The target was an anti-sigma factor antagonist from Quadrisphaera setariae, or possibly one domain of it. Its binding site combined helices and loops, with hydrophobic side chains lying among acidic and polar ones.

Target sequence: MEAAPASRPGGVGPIDVAAPVAAPGRAVVGLVLDSRQHSGWAVLRAAGEVDLFTADTFAEAIRALLPPAPVPSPRGVVIDLLQVAFMDSTGLGVLVGGYQRAKRSGRALRLTGTSDQLQMMLSVTGLAAVLEVFPDVEAATA

Starting minibinder, 66 residues: LSDKPLEEMTDKELIEYAQEVLELMGETHRKFANGEISREEARELNQKGKKQFLAFMKELRRREAQ

Here is the predicted structure of the unmutated complex.
Amino acid sequence: MEAAPASRPGGVGPIDVAAPVAAPGRAVVGLVLDSRQHSGWAVLRAAGEVDLFTADTFAEAIRALLPPAPVPSPRGVVIDLLQVAFMDSTGLGVLVGGYQRAKRSGRALRLTGTSDQLQMMLSVTGLAAVLEVFPDVEAATA
Amino acid sequence: LSDKPLEEMTDKELIEYAQEVLELMGETHRKFANGEISREEARELNQKGKKQFLAFMKELRRREAQ
């Protein structure tokens, strides 16, 4: 299904923030990232592994989606981890930093697609009480 | 970090093992970020930590299946 940018019927005017907006992807060896806008959220999809070699790229992508001017994603960021096979403590640090950044501006950071490995890390570290996990992107963006 | 086989650990010891593995991986990441170890050494330690955590998960799931 292909949708034209702004000015579609049902989305009157140039300020239709509900329309999907594709953003440029990012890649580094071991991790591929892309994002889109949905219902006031930036949805960041990650594929691969998050570790000490990819964490800076991951952190920069999250930071870029939480700009000081939140018009494109005023609600925050949803991070879709369905395609992430492994995440280590550096990756968890990035998620916590992103959560804190979102919170400082009245926005949220939400997770979905968490693997059993990541869920166990959140449990072992006590971060399951801090980082909100949702069953899918639709739930996370509701 | 214990050399004791995971199968011989109590449940408490197994959780403590997992926490120690994550702490050591965090230390590796801090050392690499600070330039204290080479990229090759960091890669080897990171792979070791990953294997250790995955082994913990395998043992925990074995116990849950009993």
């Amino acid at each position: 299904m292909e949708a034209a940018p702004a000015s579609r019927p049902g989305g009157v005017g140039p300020i239709d923030v509900a329309a999907p907006v594709a953003a440029p992807g990012r890649a580094v060896v071991g991790l591929v990232l892309d994002s889109r806008q949905h219902s006031g959220w930036a949805v960041l999809r990650a594929a691969g592994e998050v570790d000490l070699f990819t964490a800076d790229t991951f952190a920069e992508a999250i930071r870029a989606l939480l700009p000081p001017a939140p018009v494109p994603s005023p609600r925050g960021v949803v991070i879709d981890l369905l395609q992430v096979a492994f995440m280590d403590s550096t990756g968890l640090g990035v998620l916590v930093g992103g959560y804190q950044r979102a919170k400082r501006s009245g926005r949220a950071l939400r997770l979905t697609g968490t693997s059993d490995q990541l869920q166990m890390m959140l449990s072992v570290t006590g971060l399951a009480a801090v980082l909100e996990v949702f069953p899918d992107v639709e739930a996370a963006t509701a | 970090l214990s050399d004791k086989p995971l199968e011989e650990m109590t449940d408490k010891e197994l959780i403590e093992y997992a926490q120690e593995v994550l702490e050591l991986m965090g230390e590796t990441h801090r050392k690499f970020a600070n330039g204290e170890i080479s990229r090759e050494e960091a890669r080897e330690l990171n792979q070791k930590g990953k294997k250790q955590f995955l082994a913990f998960m395998k043992e925990l799931r074995r116990r849950e299946a009993q």

The target's loops supplied E49, L52, F53, F86 and D88 to the site, and its helices supplied S89, T90, D116, Q117, M120, M121, V124 and T125. The binder met this surface with helices 1 and 2. Each candidate was made from the running best, initially the starting design, and compared with it. All structures and binding outcomes described here were predicted by computation, and none was measured.

## Candidate 1: A42L

A42L scored far below the starting design. The alanine, on binder helix 2, had only grazed target L52 and F53, and with leucine the binder could not be placed reliably. There may have been too little room beside this loop for a larger side chain. The substitution was dropped.

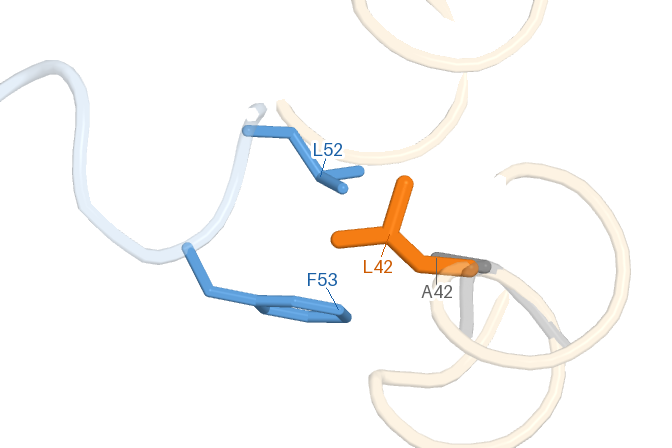
A42L laid onto the earlier design's pose, with the old side chain in gray, the new one in orange, and target L52 and F53 in blue. The close-ups each come from a single predicted structure, whose polar contacts are dashed; some don't hold up in repeat predictions, and the text doesn't count them.

## Candidate 2: M57V/R61K

M57V/R61K was predicted to be tolerated, with no clear gain. On helix 2, valine kept the methionine's contacts with target Q117 and M120 but not D116, while lysine preserved the arginine's salt bridge to D116 and also touched M120. Elsewhere, binder L54 reached target Q117, and binder G26 lost its backbone hydrogen bond to target S89. These changes may have offset one another, and the running best stayed as it was.

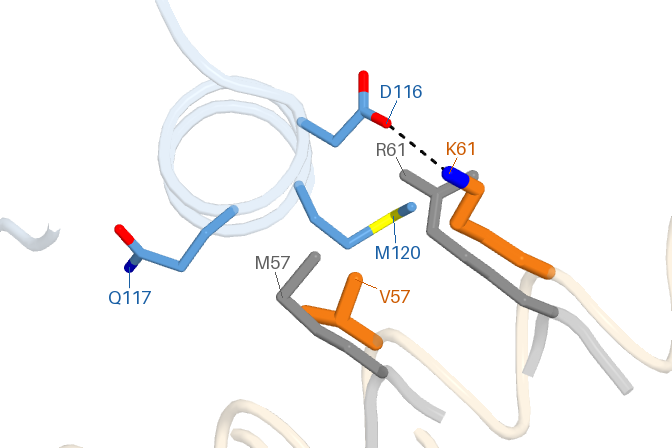
M57V/R61K beside target D116, Q117 and M120.

## Candidate 3: H29E/Q52L

The calculation disfavored H29E/Q52L. Binder H29, on helix 1, had rested against target L52 and T90, whereas binder Q52, on helix 2, had no consistent partner. No dependable pose emerged. Placing a carboxylate against a hydrophobic leucine was a plausible cost, but neither substitution was tested alone, and both were discarded.

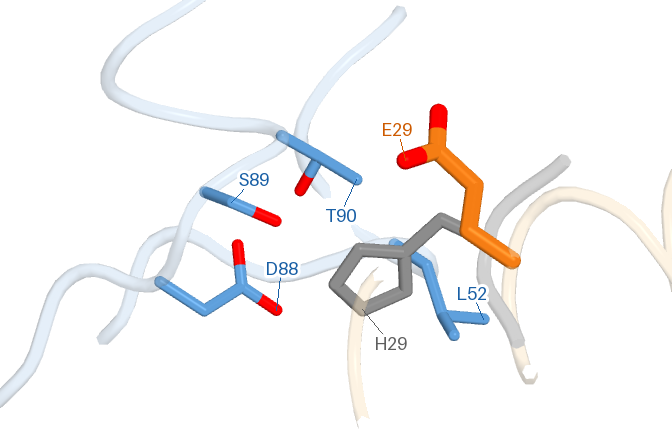
H29E with target L52, D88, S89 and T90.

## Candidate 4: F56H

F56H was expected to reduce affinity and was not kept. The helix 2 phenylalanine had lain against target M120 and V124. The variant's placement was uncertain, but a smaller, more polar ring would probably cover those hydrophobic side chains less well.

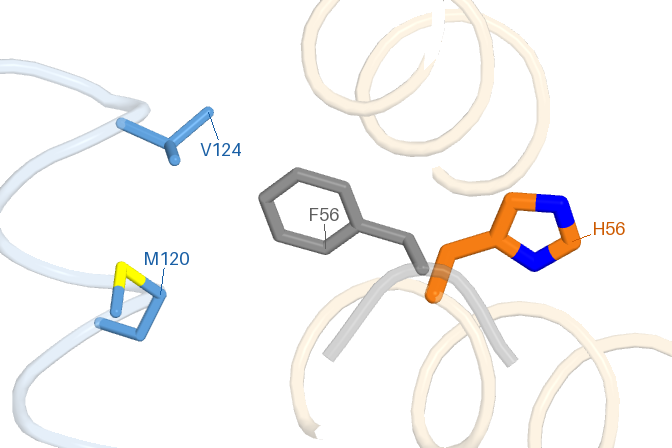
F56H next to target M120 and V124.

## Candidate 5: K50L/F56W

K50L/F56W scored below the running best and was set aside. Binder K50, on helix 2, had formed a salt bridge with target E49 while leaning on F86, and binder F56 had covered target M120 and V124. Leucine removed the charge and tryptophan added bulk. Either could have hurt, and the prediction gave no trustworthy arrangement to inspect.

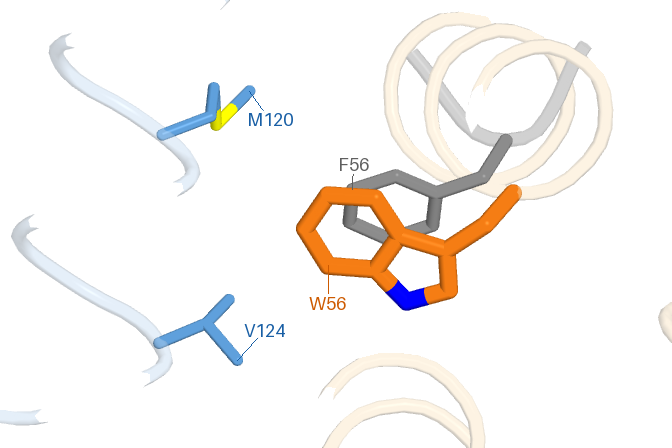
F56W next to target M120 and V124.

## Candidate 6: R39V/M57Y

R39V/M57Y was predicted to be damaging. On helix 2, R39 had contacted target F53, and M57 had sat against target D116, Q117 and M120. The new complex could not be modelled with confidence. Valine may have been too short or tyrosine too bulky and rigid, and neither was retained.

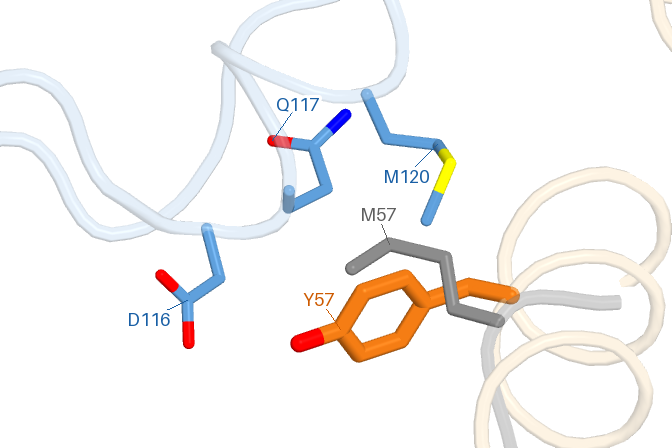
M57Y among target D116, Q117 and M120.

## Candidate 7: F32W

F32W scored about level with the running best. Tryptophan on helix 1 met target L52 and F53 just as phenylalanine had, suggesting that this loop could accommodate a larger aromatic ring without benefiting from it. The binder kept F32.

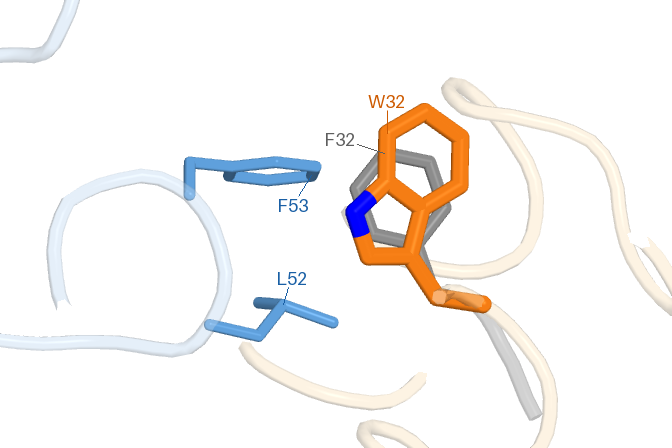
F32W with target L52 and F53, the old binder laid onto the new pose.

## Candidate 8: L22M

L22M was expected to leave affinity essentially unchanged. Leucine on helix 1 had touched target M121. Methionine kept that contact, reached target S89 and T125, and made a backbone hydrogen bond to S89. The added contacts did not translate into a better result, so the starting design remained the running best.

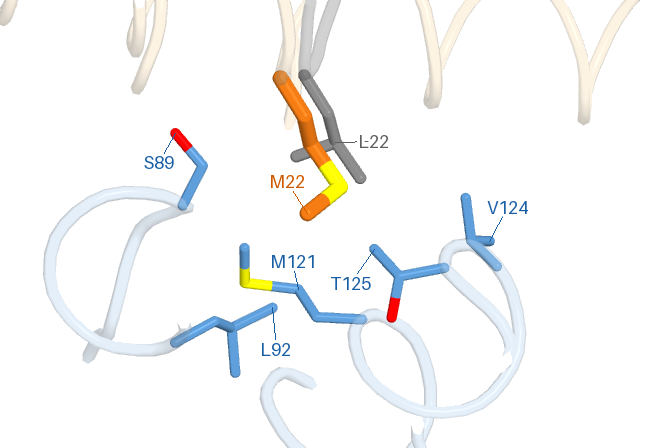
L22M with target S89, L92, M121, V124 and T125.

## Candidate 9: L60K

L60K scored far above the starting design and became the running best. This helix 2 position lay against target M120 both before and after, so the contacts did not explain the gain. One possibility was that lysine's hydrocarbon stem preserved the packing while its charged tip better suited the solvent or the site's acidic character.

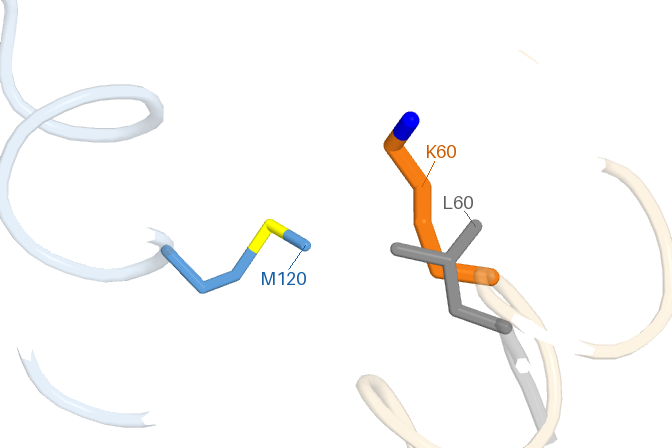
L60K beside target M120.

## Candidate 10: M25E

M25E was favored by the calculation. In the running best, this helix 1 methionine had only brushed target D88 and S89. Glutamate hydrogen-bonded to both the backbone and side chain of S89, and binder N46 gained a hydrogen bond to target D51. These bonds apparently outweighed the cost of bringing a negative charge close to target D88. M25E was carried forward with L60K.

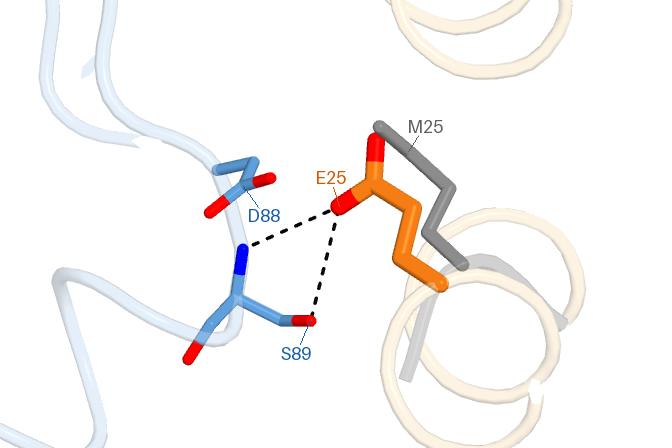
M25E beside target D88 and S89.

## Candidate 11: A42M

A42M was expected to reduce affinity. Methionine settled against target L52 and F53, which alanine had scarcely reached, but binder F32 and R43 both lost contact with target F53. Binder H29 exchanged packing for a hydrogen bond at target T90, and binder R61 gained a salt bridge to target D116. As with leucine, extra bulk here seemed to disturb the fit around the loop, so alanine stayed.

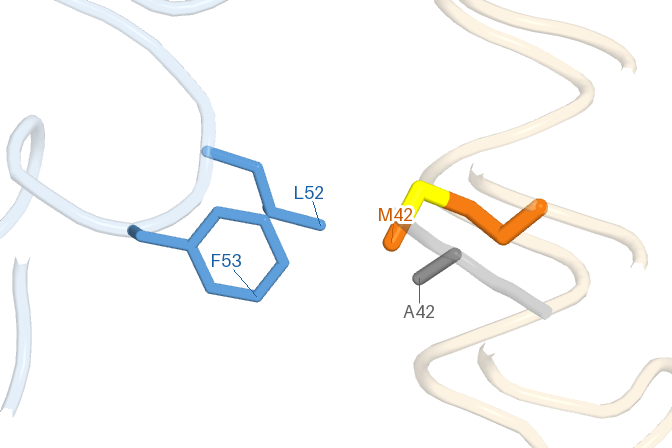
A42M with target L52 and F53.

## Candidate 12: N46M/R61K

N46M/R61K was predicted to be advantageous, and both substitutions entered the running best. On helix 2, methionine gave up the asparagine's hydrogen bond to target D51, kept its contact with L52 and added one with D88. Binder position 61 made only glancing contact with target D116 as either residue, and binder L54 lost touch with target F86. Better nonpolar packing by M46 was a plausible explanation, although no candidate isolated it.

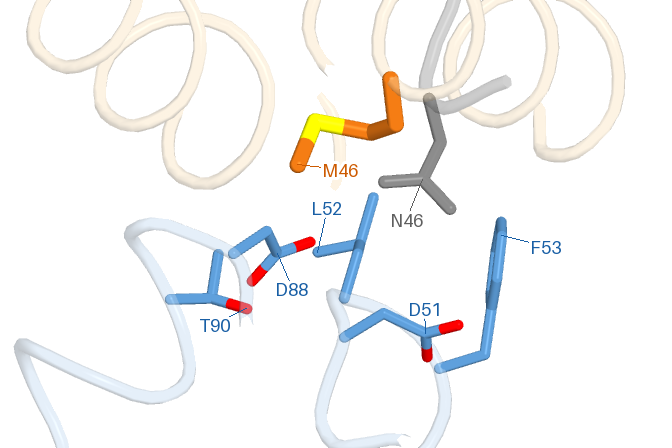
N46M with target D51, L52, F53, D88 and T90.

## Candidate 13: M57V

On its own, M57V was neither favored nor disfavored by the calculation. Valine again kept target Q117 and M120 and let go of D116. Binder L54 gained contacts with target F86 and Q117, and binder K61 formed a salt bridge with D116. In exchange, binder L22 lost its packing and backbone hydrogen bond at target S89, and binder F53 lost target M120. The trade appeared even, and M57 was retained.

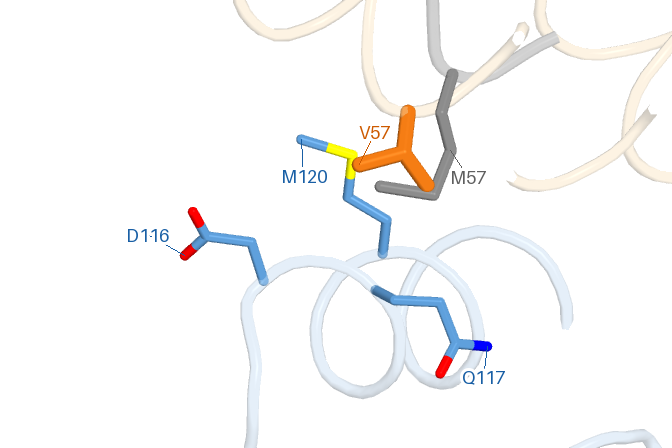
M57V among target D116, Q117 and M120.

## Candidate 14: F32Y/K50V

F32Y/K50V scored far below the running best and was rejected. Binder F32 had covered target L52 and F53, and binder K50 had engaged target E49 and F86, but the variant had no reliable placement. Tyrosine brought a hydroxyl to a hydrophobic patch, while valine removed the charge and is a poorer helix former. Their effects could not be separated.

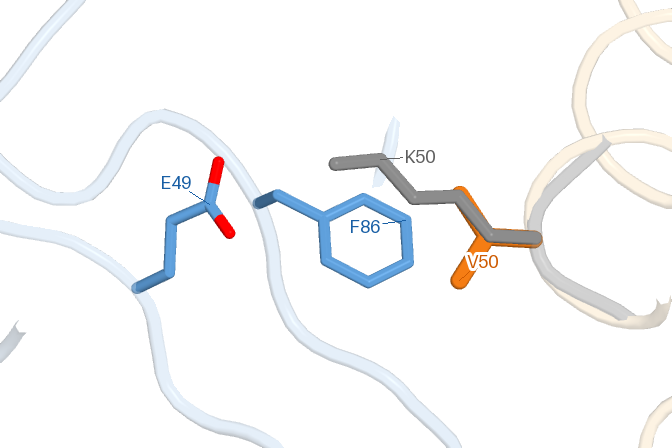
K50V laid onto the earlier design's pose, with target E49 and F86.

## Candidate 15: K50Y

The calculation strongly disfavored K50Y. Tyrosine still lay against target F86, but the salt bridge to E49 was gone. Binder L22 also lost its backbone hydrogen bond to target S89, and binder M57 lost contact with target M120. Every candidate lacking K50 had scored lower, which suggested that packing could not replace its charge. The lysine stayed.

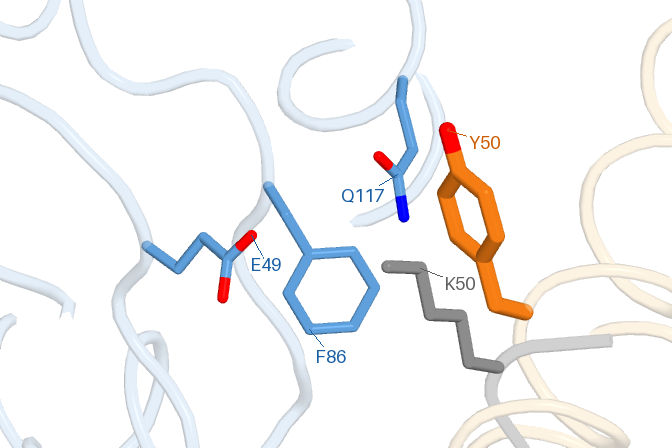
K50Y with target E49, F86 and Q117.

## Candidate 16: G49A/F53Y

G49A/F53Y was predicted to be damaging and was not adopted. On helix 2, position 49 had no persistent target contact as either glycine or alanine. Binder F53 had sat against target Q117, M120 and M121, and tyrosine lost M120 while adding a hydrogen bond to the M121 backbone. That bond may not have repaid the lost hydrophobic contact, though an indirect effect of G49A remained possible.

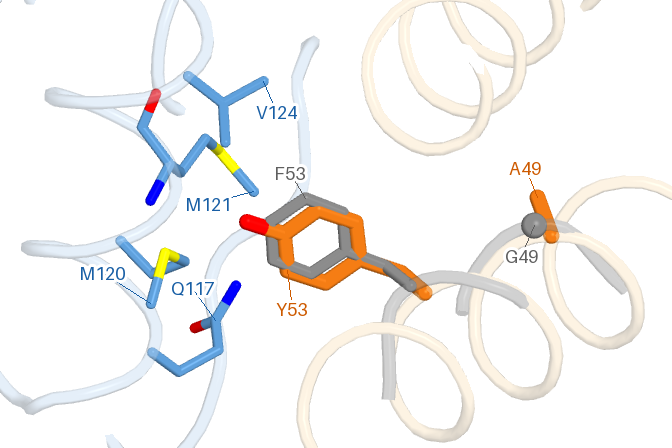
G49A/F53Y with target Q117, M120, M121 and V124.

## The resulting design

The best design overall was candidate 12, which carried M25E/N46M/L60K/R61K. It scored far above the starting design, and its interface was predicted with confidence.

Final sequence: LSDKPLEEMTDKELIEYAQEVLELEGETHRKFANGEISREEARELMQKGKKQFLAFMKEKKRREAQ

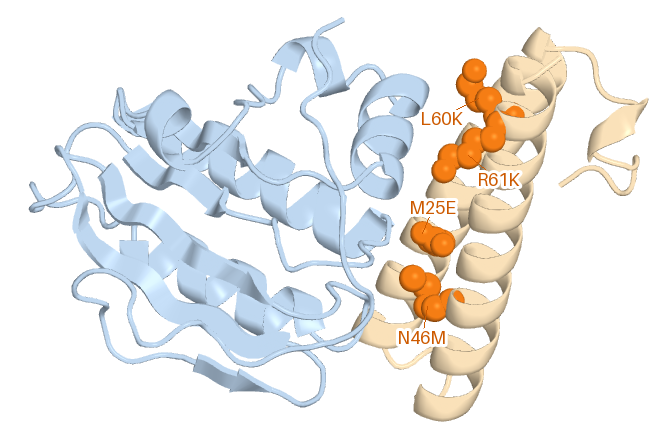
The whole final complex, with the target in pale blue, the binder in pale orange and the side chains that differ from the start as orange spheres.

## What the target wanted from a binder

The predictions favored hydrophobic coverage at both ends of the site. Binder H29, F32, R39, R43 and M46 offered rings and long side chains to the loop bearing target L52 and F53. Binder A18, Q19, L22, F53, F56 and M57 covered the helical patch around target M120, M121 and V124, mostly with nonpolar groups.

Among charged residues, the calculation preferred a binder lysine at 50 to pair with target E49, a glutamate at 25 to hydrogen-bond with target S89, and a lysine at 60 beside target M120. The last of these gave the largest predicted gain, for reasons the contacts left open. L22M, F32W and M57V were tolerated without benefit.

The changes to avoid in the binder, according to the predictions, were enlarging A42, removing the charge at K50 and replacing F56 with histidine. H29E, R39V, G49A, Q52L, F56W and tyrosine at 32, 53 or 57 appeared only in disfavored pairs, so their individual costs remained uncertain.